Scientist: The target is a DUF3783 domain-containing protein from Anaerocolumna, possibly just one domain of it: MKETIVLFNIPVREKRLKIGKALLPLGIAVKAADKKDYLQSIDYLAGYKDMSGIKDIYDGSELEGEMIVMAGLSGAKMETVLTALKKAGVQKTCLKAVLTDTNRFWTAPELYEELIKEYNKMNEQP

The starting binder is a nanobody: DVQLQESGGGLVQAGGSLRLSCAASGSTVSNGMWGWWRQAPGKEREFVARIAVPRGTLLADSVKGRFTISIDSAENTLALQMNRLKPEDTAVYYCFAGDGNQYWGQGTQVTVSS

Backbone model:
């Protein structure tokens, strides 16, 4: 499985380039998803195109915030990537996920909604 | 390994209905993604519908309002109810299952006559 980072709703080009630059020495592919492709599965957007894509165009709302999906990374490399993302200006408000056997077939809006539910659950303490 | 077997295809007049079924063995339909793709002669395989358990359903624009997808977890089967069929729906319909790996059925022919 190729090591890949997929960026969702990071509209500022300079920020995307900074992320790519930070990850390039690690040999990690960086892909920026386009909202028009949000009907595709996460793994399709990450480059795992073994199944046919969906030809219809997503015409819904953009995600409410930034999201990054990390695919194919070892645990040690995951920590290095998270550090590099922080140095590139990715803030804690950016939701981050690992691609799993469960979520790889979800769409970006579906994954984002799950991540926001988990984030809210963890931060419901008084 | 998962094995998928489609059934329910056939010849039907335009405006009619068919129900396709896909039986899975070796894994459950209650986890992962299950769906239907179709391929008409001379065309690429195209998306029809899928369920990503537990998230929900997605249908191609061309079949919305006419097709319904469902899972029977107890029978480990995926179904596609096809109503108001059109000649443009004529294709081989393939069941797909994804649970980290990808599995395809052999296909079932649906022919819609005008």
């Amino acid at each position: 499985m190729k090591e890949t980072i997929v960026l969702f709703n990071i509209p500022v080009r300079e920020k995307r380039l900074k992320i790519g630059k930070a990850l390039l020495p690690l040999g990690i592919a960086v892909k920026a998803a386009d909202k028009k492709d949000y009907l595709q599965s996460i793994d399709y957007l990450a480059g795992y195109k073994d199944m046919s894509g969906i030809k219809d165009i997503y015409d819904g709302s953009e995600l409410e915030g930034e999201m990054i999906v990390m695919a194919g990374l070892s645990g040690a490399k995951m920590e290095t990537v998270l550090t590099a993302l922080k140095k590139a200006g990715v803030q804690k408000t950016c939701l981050k996920a690992v691609l799993t056997d469960t979520n790889r077939f979800w769409t970006a809006p579906e994954l984002y909604e799950e991540l926001i539910k988990e984030y809210n659950k963890m931060n419901e303490q008084p | 390994d998962v094995q998928l077997q489609e059934s329910g295809g056939g010849l039907v007049q335009a405006g009619g209905s068919l129900r396709l079924s896909c039986a899975a063995s070796g894994s459950t339909v209650s986890n992962g993604m299950w769906g239907w793709w179709r391929q008409a002669p001379g065309k690429e395989r195209e998306f029809v519908a899928r369920i990503a358990v537990p998230r929900g359903t997605l249908l191609a624009d061309s079949v919305k309002g006419r097709f319904t997808i469902s899972i029977d977890s107890a029978e480990n089967t995926l179904a596609l109810q096809m109503n108001r069929l059109k000649p443009e729906d004529t294709a081989v319909y393939y069941c797909f299952a994804g649970d980290g790996n990808q599995y395809w059925g052999q296909g079932t022919q649906v022919t819609v006559s005008s």

How does it sit?

Colleague: Every structure and every effect on binding here is a computational prediction, not a measurement. Numbering the chains sequentially, binder M33, W37 and F96 gather around target M51, and M33 also meets target F105. In CDR2, binder R50 and R55 face the target's helical glutamates E110, E113 and E114. Binder F47 and D61 lie against target loop residues I54 and D56. Each trial is compared with the parent, the best design so far.

Scientist: In CDR2, V53 grazes target W106, while R55 contacts W106 and E110 and forms salt bridges with E113 and E114. Would V53N+R55K make the binder better?

Colleague: Probably not; it looks unchanged. N53 still grazes W106, and K55 keeps the E114 bridge but loses E113, which suggests that bridge is dispensable.

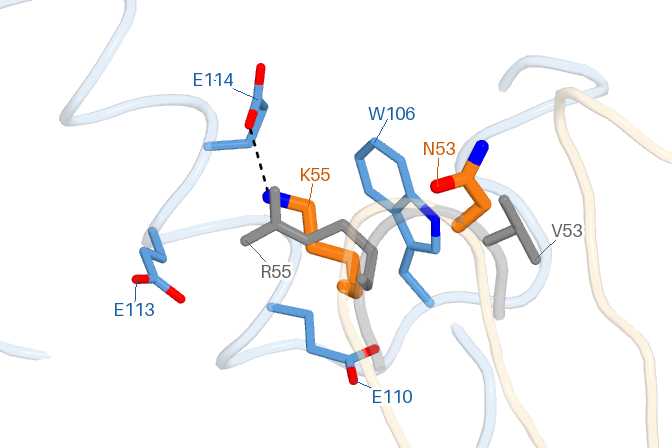
V53N+R55K near target W106, E110, E113 and E114, with old side chains gray, new ones orange and target residues blue. Here and below, any dashes link polar atoms that lie close in one sampled model; the text follows the consensus of the predictions, so the two can differ.

Scientist: A52 in CDR2 brushes target W106, and G100 in CDR3 hydrogen-bonds through its backbone to target R104. What does A52Q+G100D do to binding?

Colleague: Predicted binding becomes much weaker, with no reliable pose. Either small residue might be hard to replace.

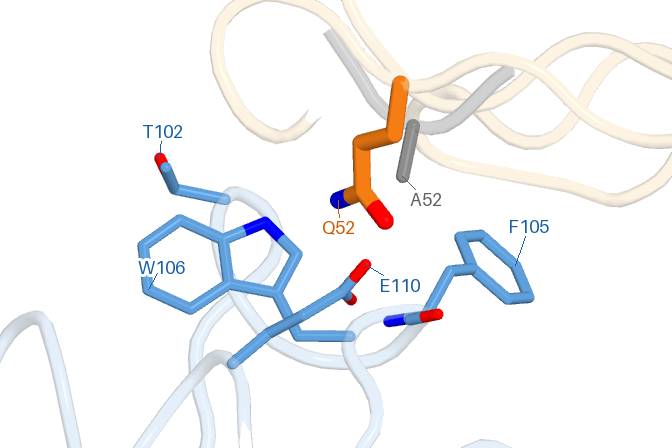
A52Q beside target F105, W106 and E110.

Scientist: R50 pairs with target E110, and L58 rests on target L39. True or false: R50G+L58I would favor binding.

Colleague: False; it is predicted to disfavor binding strongly, and the placement becomes uncertain. Glycine cannot make the salt bridge, a plausible cause, though L58I may contribute.

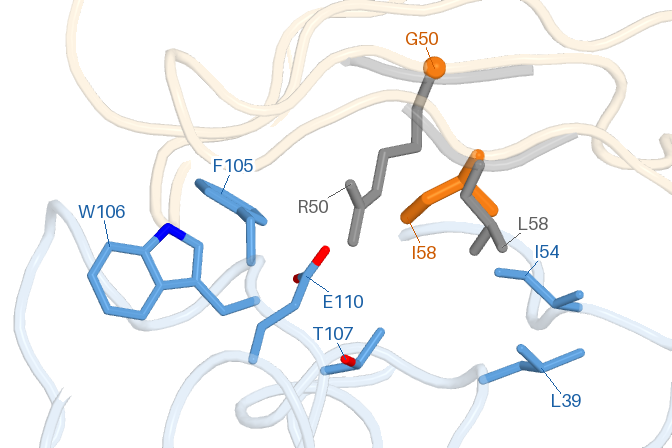
R50G+L58I laid onto the parent's pose, near target L39, I54 and E110.

Scientist: Would A52Y alone, at that light contact with target W106, hurt how the binder sticks?

Colleague: Yes, it's predicted to hurt. No convincing pose emerges; perhaps the ring is too large for the space.

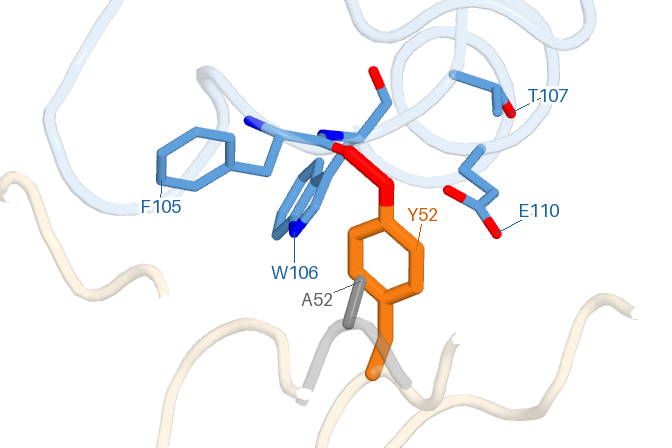
A52Y beside target F105, W106 and E110.

Scientist: In CDR3, F96 leans on target M51 and G98 skims target F105. Quick check on F96T+G98S: gain, loss, or wash?

Colleague: A predicted loss, without a dependable pose. Threonine offers methionine less nonpolar surface, and serine may constrain the loop, but their effects can't be separated.

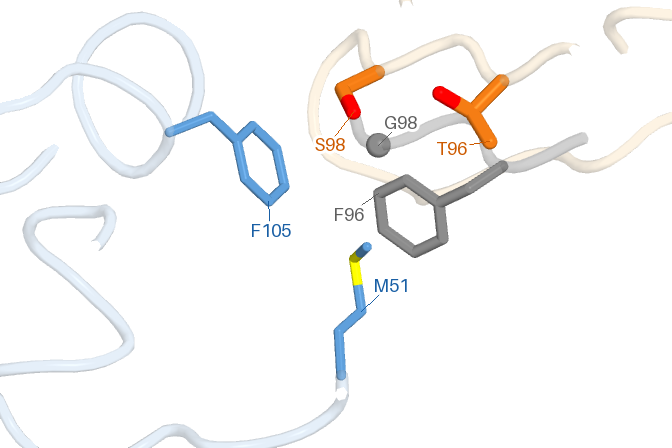
F96T+G98S near target M51 and F105.

Scientist: Would R50S+G100Y, replacing the partners of target E110 and R104, improve the binder?

Colleague: Probably not; it looks far worse, and the pose is unresolved. Both positions have now figured in two large predicted losses, though neither was changed alone.

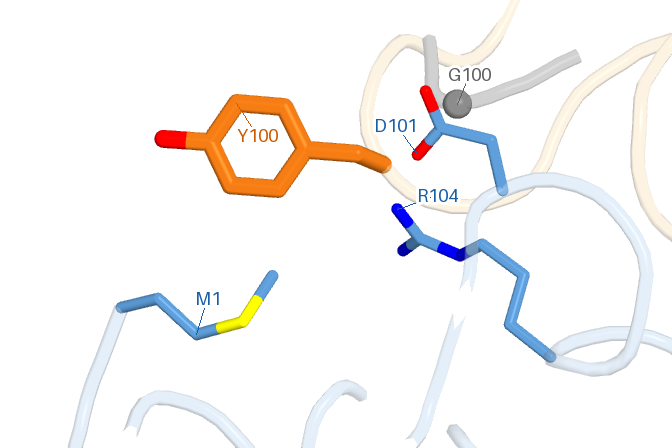
G100Y laid onto the parent's pose, near target D101 and R104.

Scientist: What consequence does L58F have, at the contact with target L39?

Colleague: Binding is expected to weaken. There's no trustworthy pose to inspect, but a rigid ring may fit less well than leucine.

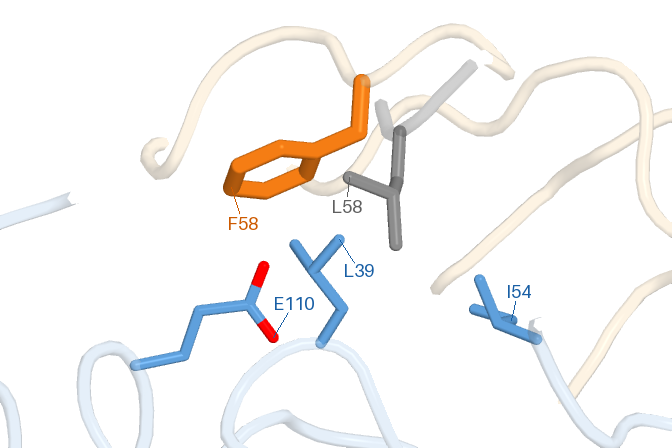
L58F near target L39, I54 and E110.

Scientist: Back to R55, which lies along target W106 and the glutamates, close to target K117. True or false: R55F would favor binding.

Colleague: True, by prediction, and it becomes the parent. F55 gives up the salt bridges and a hydrogen bond to E110's backbone, yet still packs against W106, E110 and E114. The ring probably suits the tryptophan and the glutamates' nonpolar stems, and it removes a positive charge near K117.

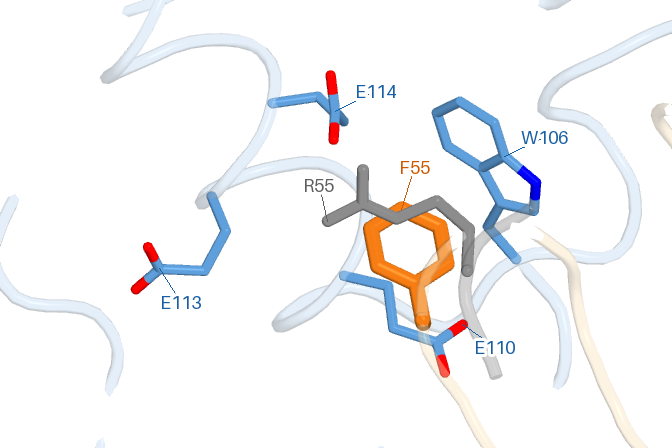
R55F against target W106, E110, E113 and E114.

Scientist: Next door, V53 and P54 lightly touch target W106 and E114, respectively. Would V53D+P54K hurt?

Colleague: Yes, the prediction is weaker binding. K54 gains a salt bridge to E114, but D53 makes no stable contact, and binder Q102 loses a hydrogen bond to target D50. Losing proline's rigidity might outweigh the new ion pair.

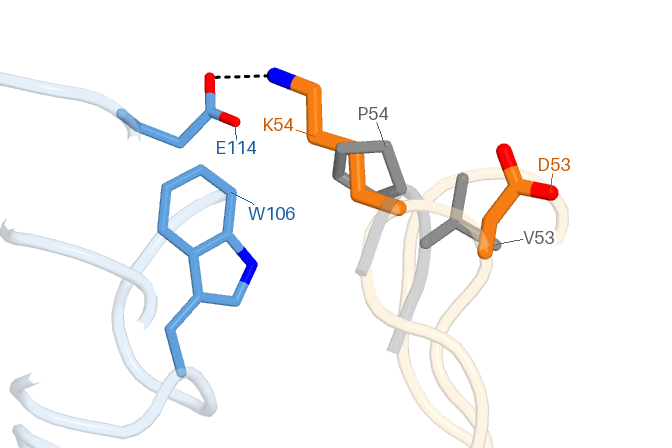
V53D+P54K near target W106 and E114.

Scientist: F96 now touches both target M51 and F105. F96Y: gain, loss, or wash?

Colleague: A computed loss. Y96 keeps only M51, and binder M33 loses its own M51 contact. The hydroxyl may disturb this nonpolar cluster.

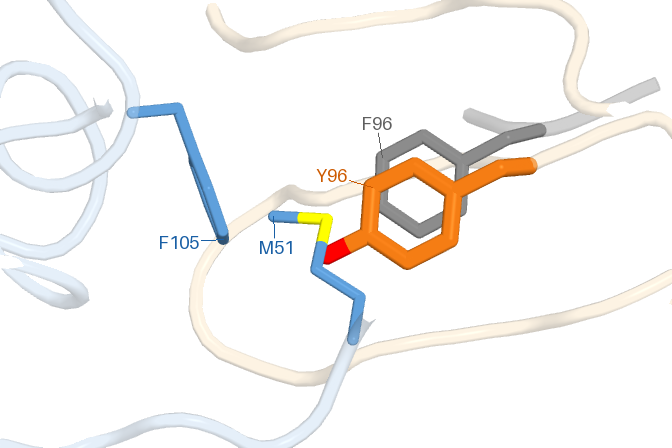
F96Y beside target M51 and F105.

Scientist: M33 in CDR1 contacts target M51 and F105, and F55 covers target W106, E110 and E114. Would M33W+F55K make a better binder?

Colleague: Probably not; it looks much worse, with no settled pose. Lysine surrenders the helpful ring, but it was tolerated earlier, so tryptophan's bulk may share the blame.

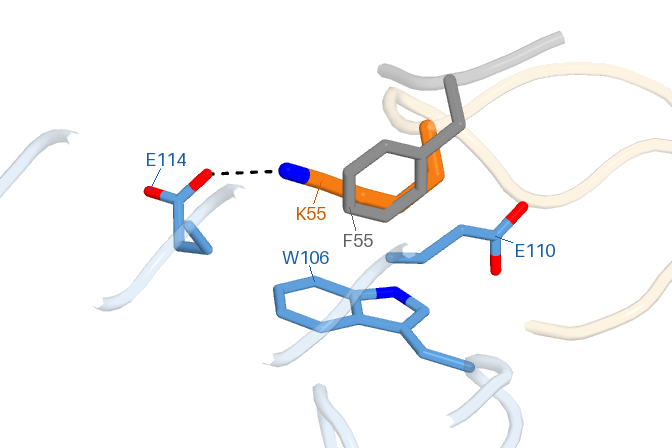
F55K near target W106, E110 and E114.

Scientist: Q102 in CDR3 hydrogen-bonds to target D50 and touches target F105. How does Q102R affect binding?

Colleague: Predicted binding becomes stronger, so it's carried forward. R102 bridges target D43 and D50 and lies against M51 and F105. Binder W104 picks up M51, while M33 loses M51 and F96 loses F105. Reaching the aspartates seemingly outweighs having target R104 nearby.

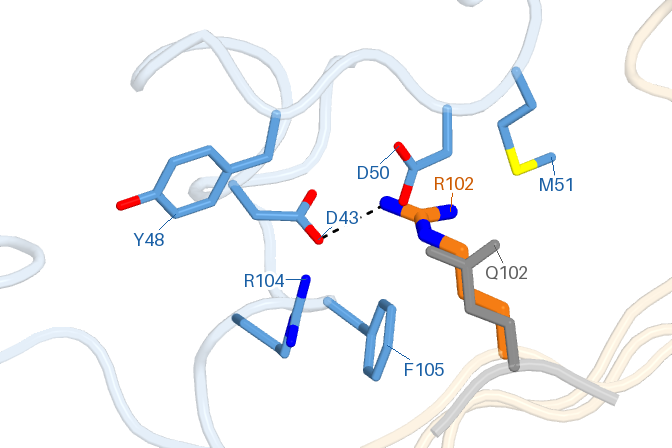
Q102R among target D43, D50, M51, R104 and F105.

Scientist: Binder T57 has no lasting contact, and binder N101 just brushes target F105. True or false: T57P+N101D would favor binding.

Colleague: True, as modelled, and this is the new parent. Neither residue gains contacts, but binder R50 adds a hydrogen bond to target F105's backbone, while R102 leaves M51. The benefit could be indirect, through loop shape, and can't be assigned to either mutation.

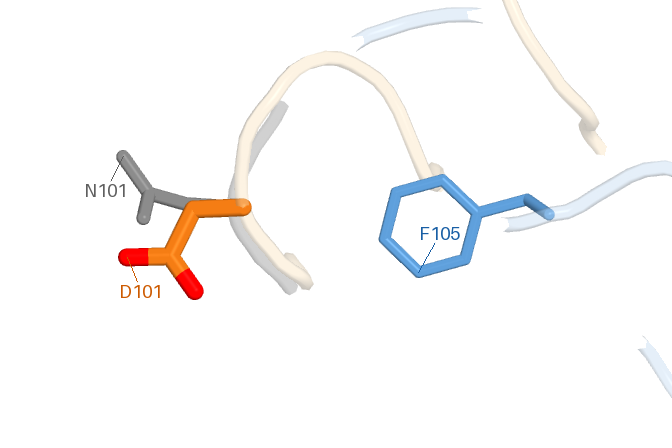
N101D beside target F105.

Scientist: M33 rests on target F105, and R102 pairs with target D43 and D50. Would M33E+R102M hurt?

Colleague: Yes, it's predicted to hurt badly. Both still touch F105, but the two salt bridges and binder R50's new hydrogen bond disappear. A carboxylate against the F105 ring probably costs something too.

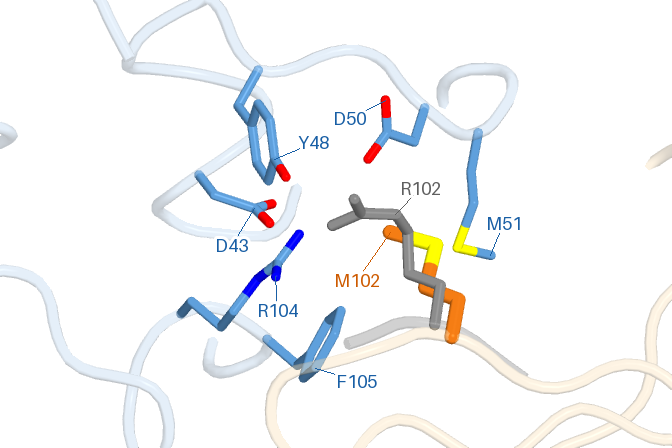
R102M among target D43, D50, M51 and F105.

Scientist: And R102E alone, facing those same aspartates: gain, loss, or wash?

Colleague: A predicted loss. E102 keeps the F105 contact but puts negative charge near target D43, supporting the idea that this site prefers a positive charge.

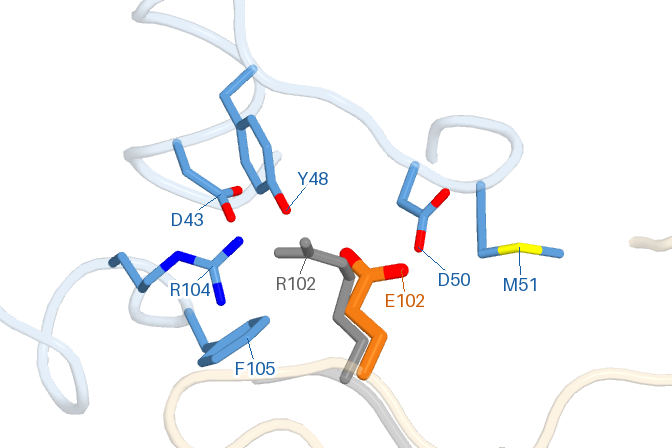
R102E near target D43, D50 and F105.

Scientist: A52 now skims target W106 and E110. Would A52I improve things?

Colleague: Probably not; it looks about the same, so the parent stays. I52 packs against W106, but binder R50 loses its hydrogen bond to F105's backbone. The two changes may cancel.

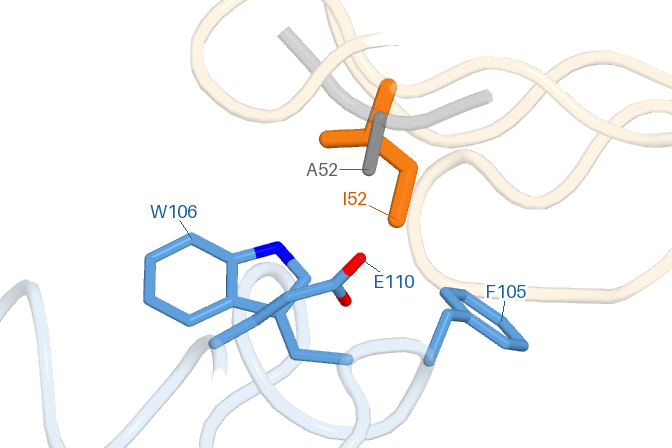
A52I beside target F105, W106 and E110.

Scientist: G56 in CDR2 grazes target E110, and F96 sits on target M51. What does G56E+F96Y do?

Colleague: Binding is predicted to strengthen, and both are kept. E56 and Y96 only brush E110 and M51, respectively. Binder R102 lets go of target D50, gains a hydrogen bond to S41 and regains M51. F96Y alone scored worse on an earlier parent, so G56E or the changed surroundings may matter; the contacts don't settle it.

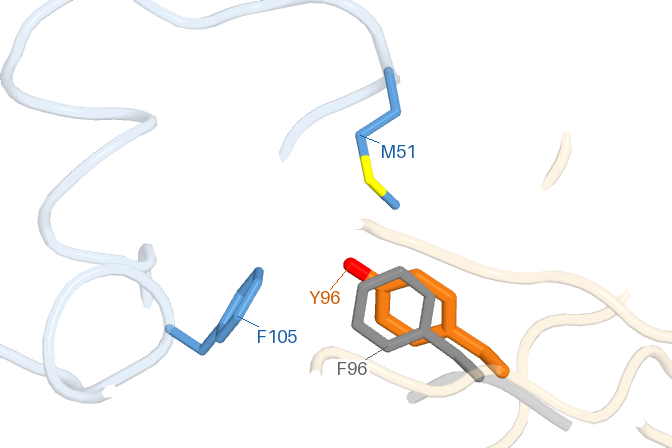
F96Y near target M51 and F105.

Scientist: Which design comes out best overall?

Colleague: The one carrying R55F+G56E+T57P+F96Y+N101D+Q102R, predicted to bind far better than the start, with a confidently modelled interface: DVQLQESGGGLVQAGGSLRLSCAASGSTVSNGMWGWWRQAPGKEREFVARIAVPFEPLLADSVKGRFTISIDSAENTLALQMNRLKPEDTAVYYCYAGDGDRYWGQGTQVTVSS

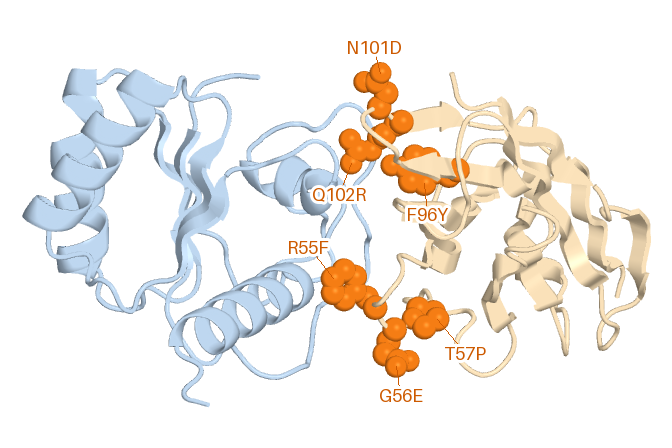
The final complex, with the target pale blue, the binder pale orange and side chains that differ from the start as orange spheres.

Scientist: So what does this target want from a binder?

Colleague: The predictions favor an aromatic ring at binder position 55, over target W106, E110 and E114, and arginine at 102, reaching target D43. Each was supported by a single mutation. Nonpolar binder residues M33, W37, F47 and W104 cover target F105, M51 and I54, and binder D61 hydrogen-bonds through its backbone to target D56. Binder R50, paired with target E110, and G100, bonded to target R104, look worth keeping, though that evidence comes from paired mutations.

The predictions discourage rings at binder 52 and 58 and negative charge at 102. More tentatively, they discourage tryptophan or glutamate at 33 and losing the ring at 96. An acidic surface doesn't always call for a positive partner: arginine is favored by the target's aspartates, but phenylalanine does better beside its glutamates.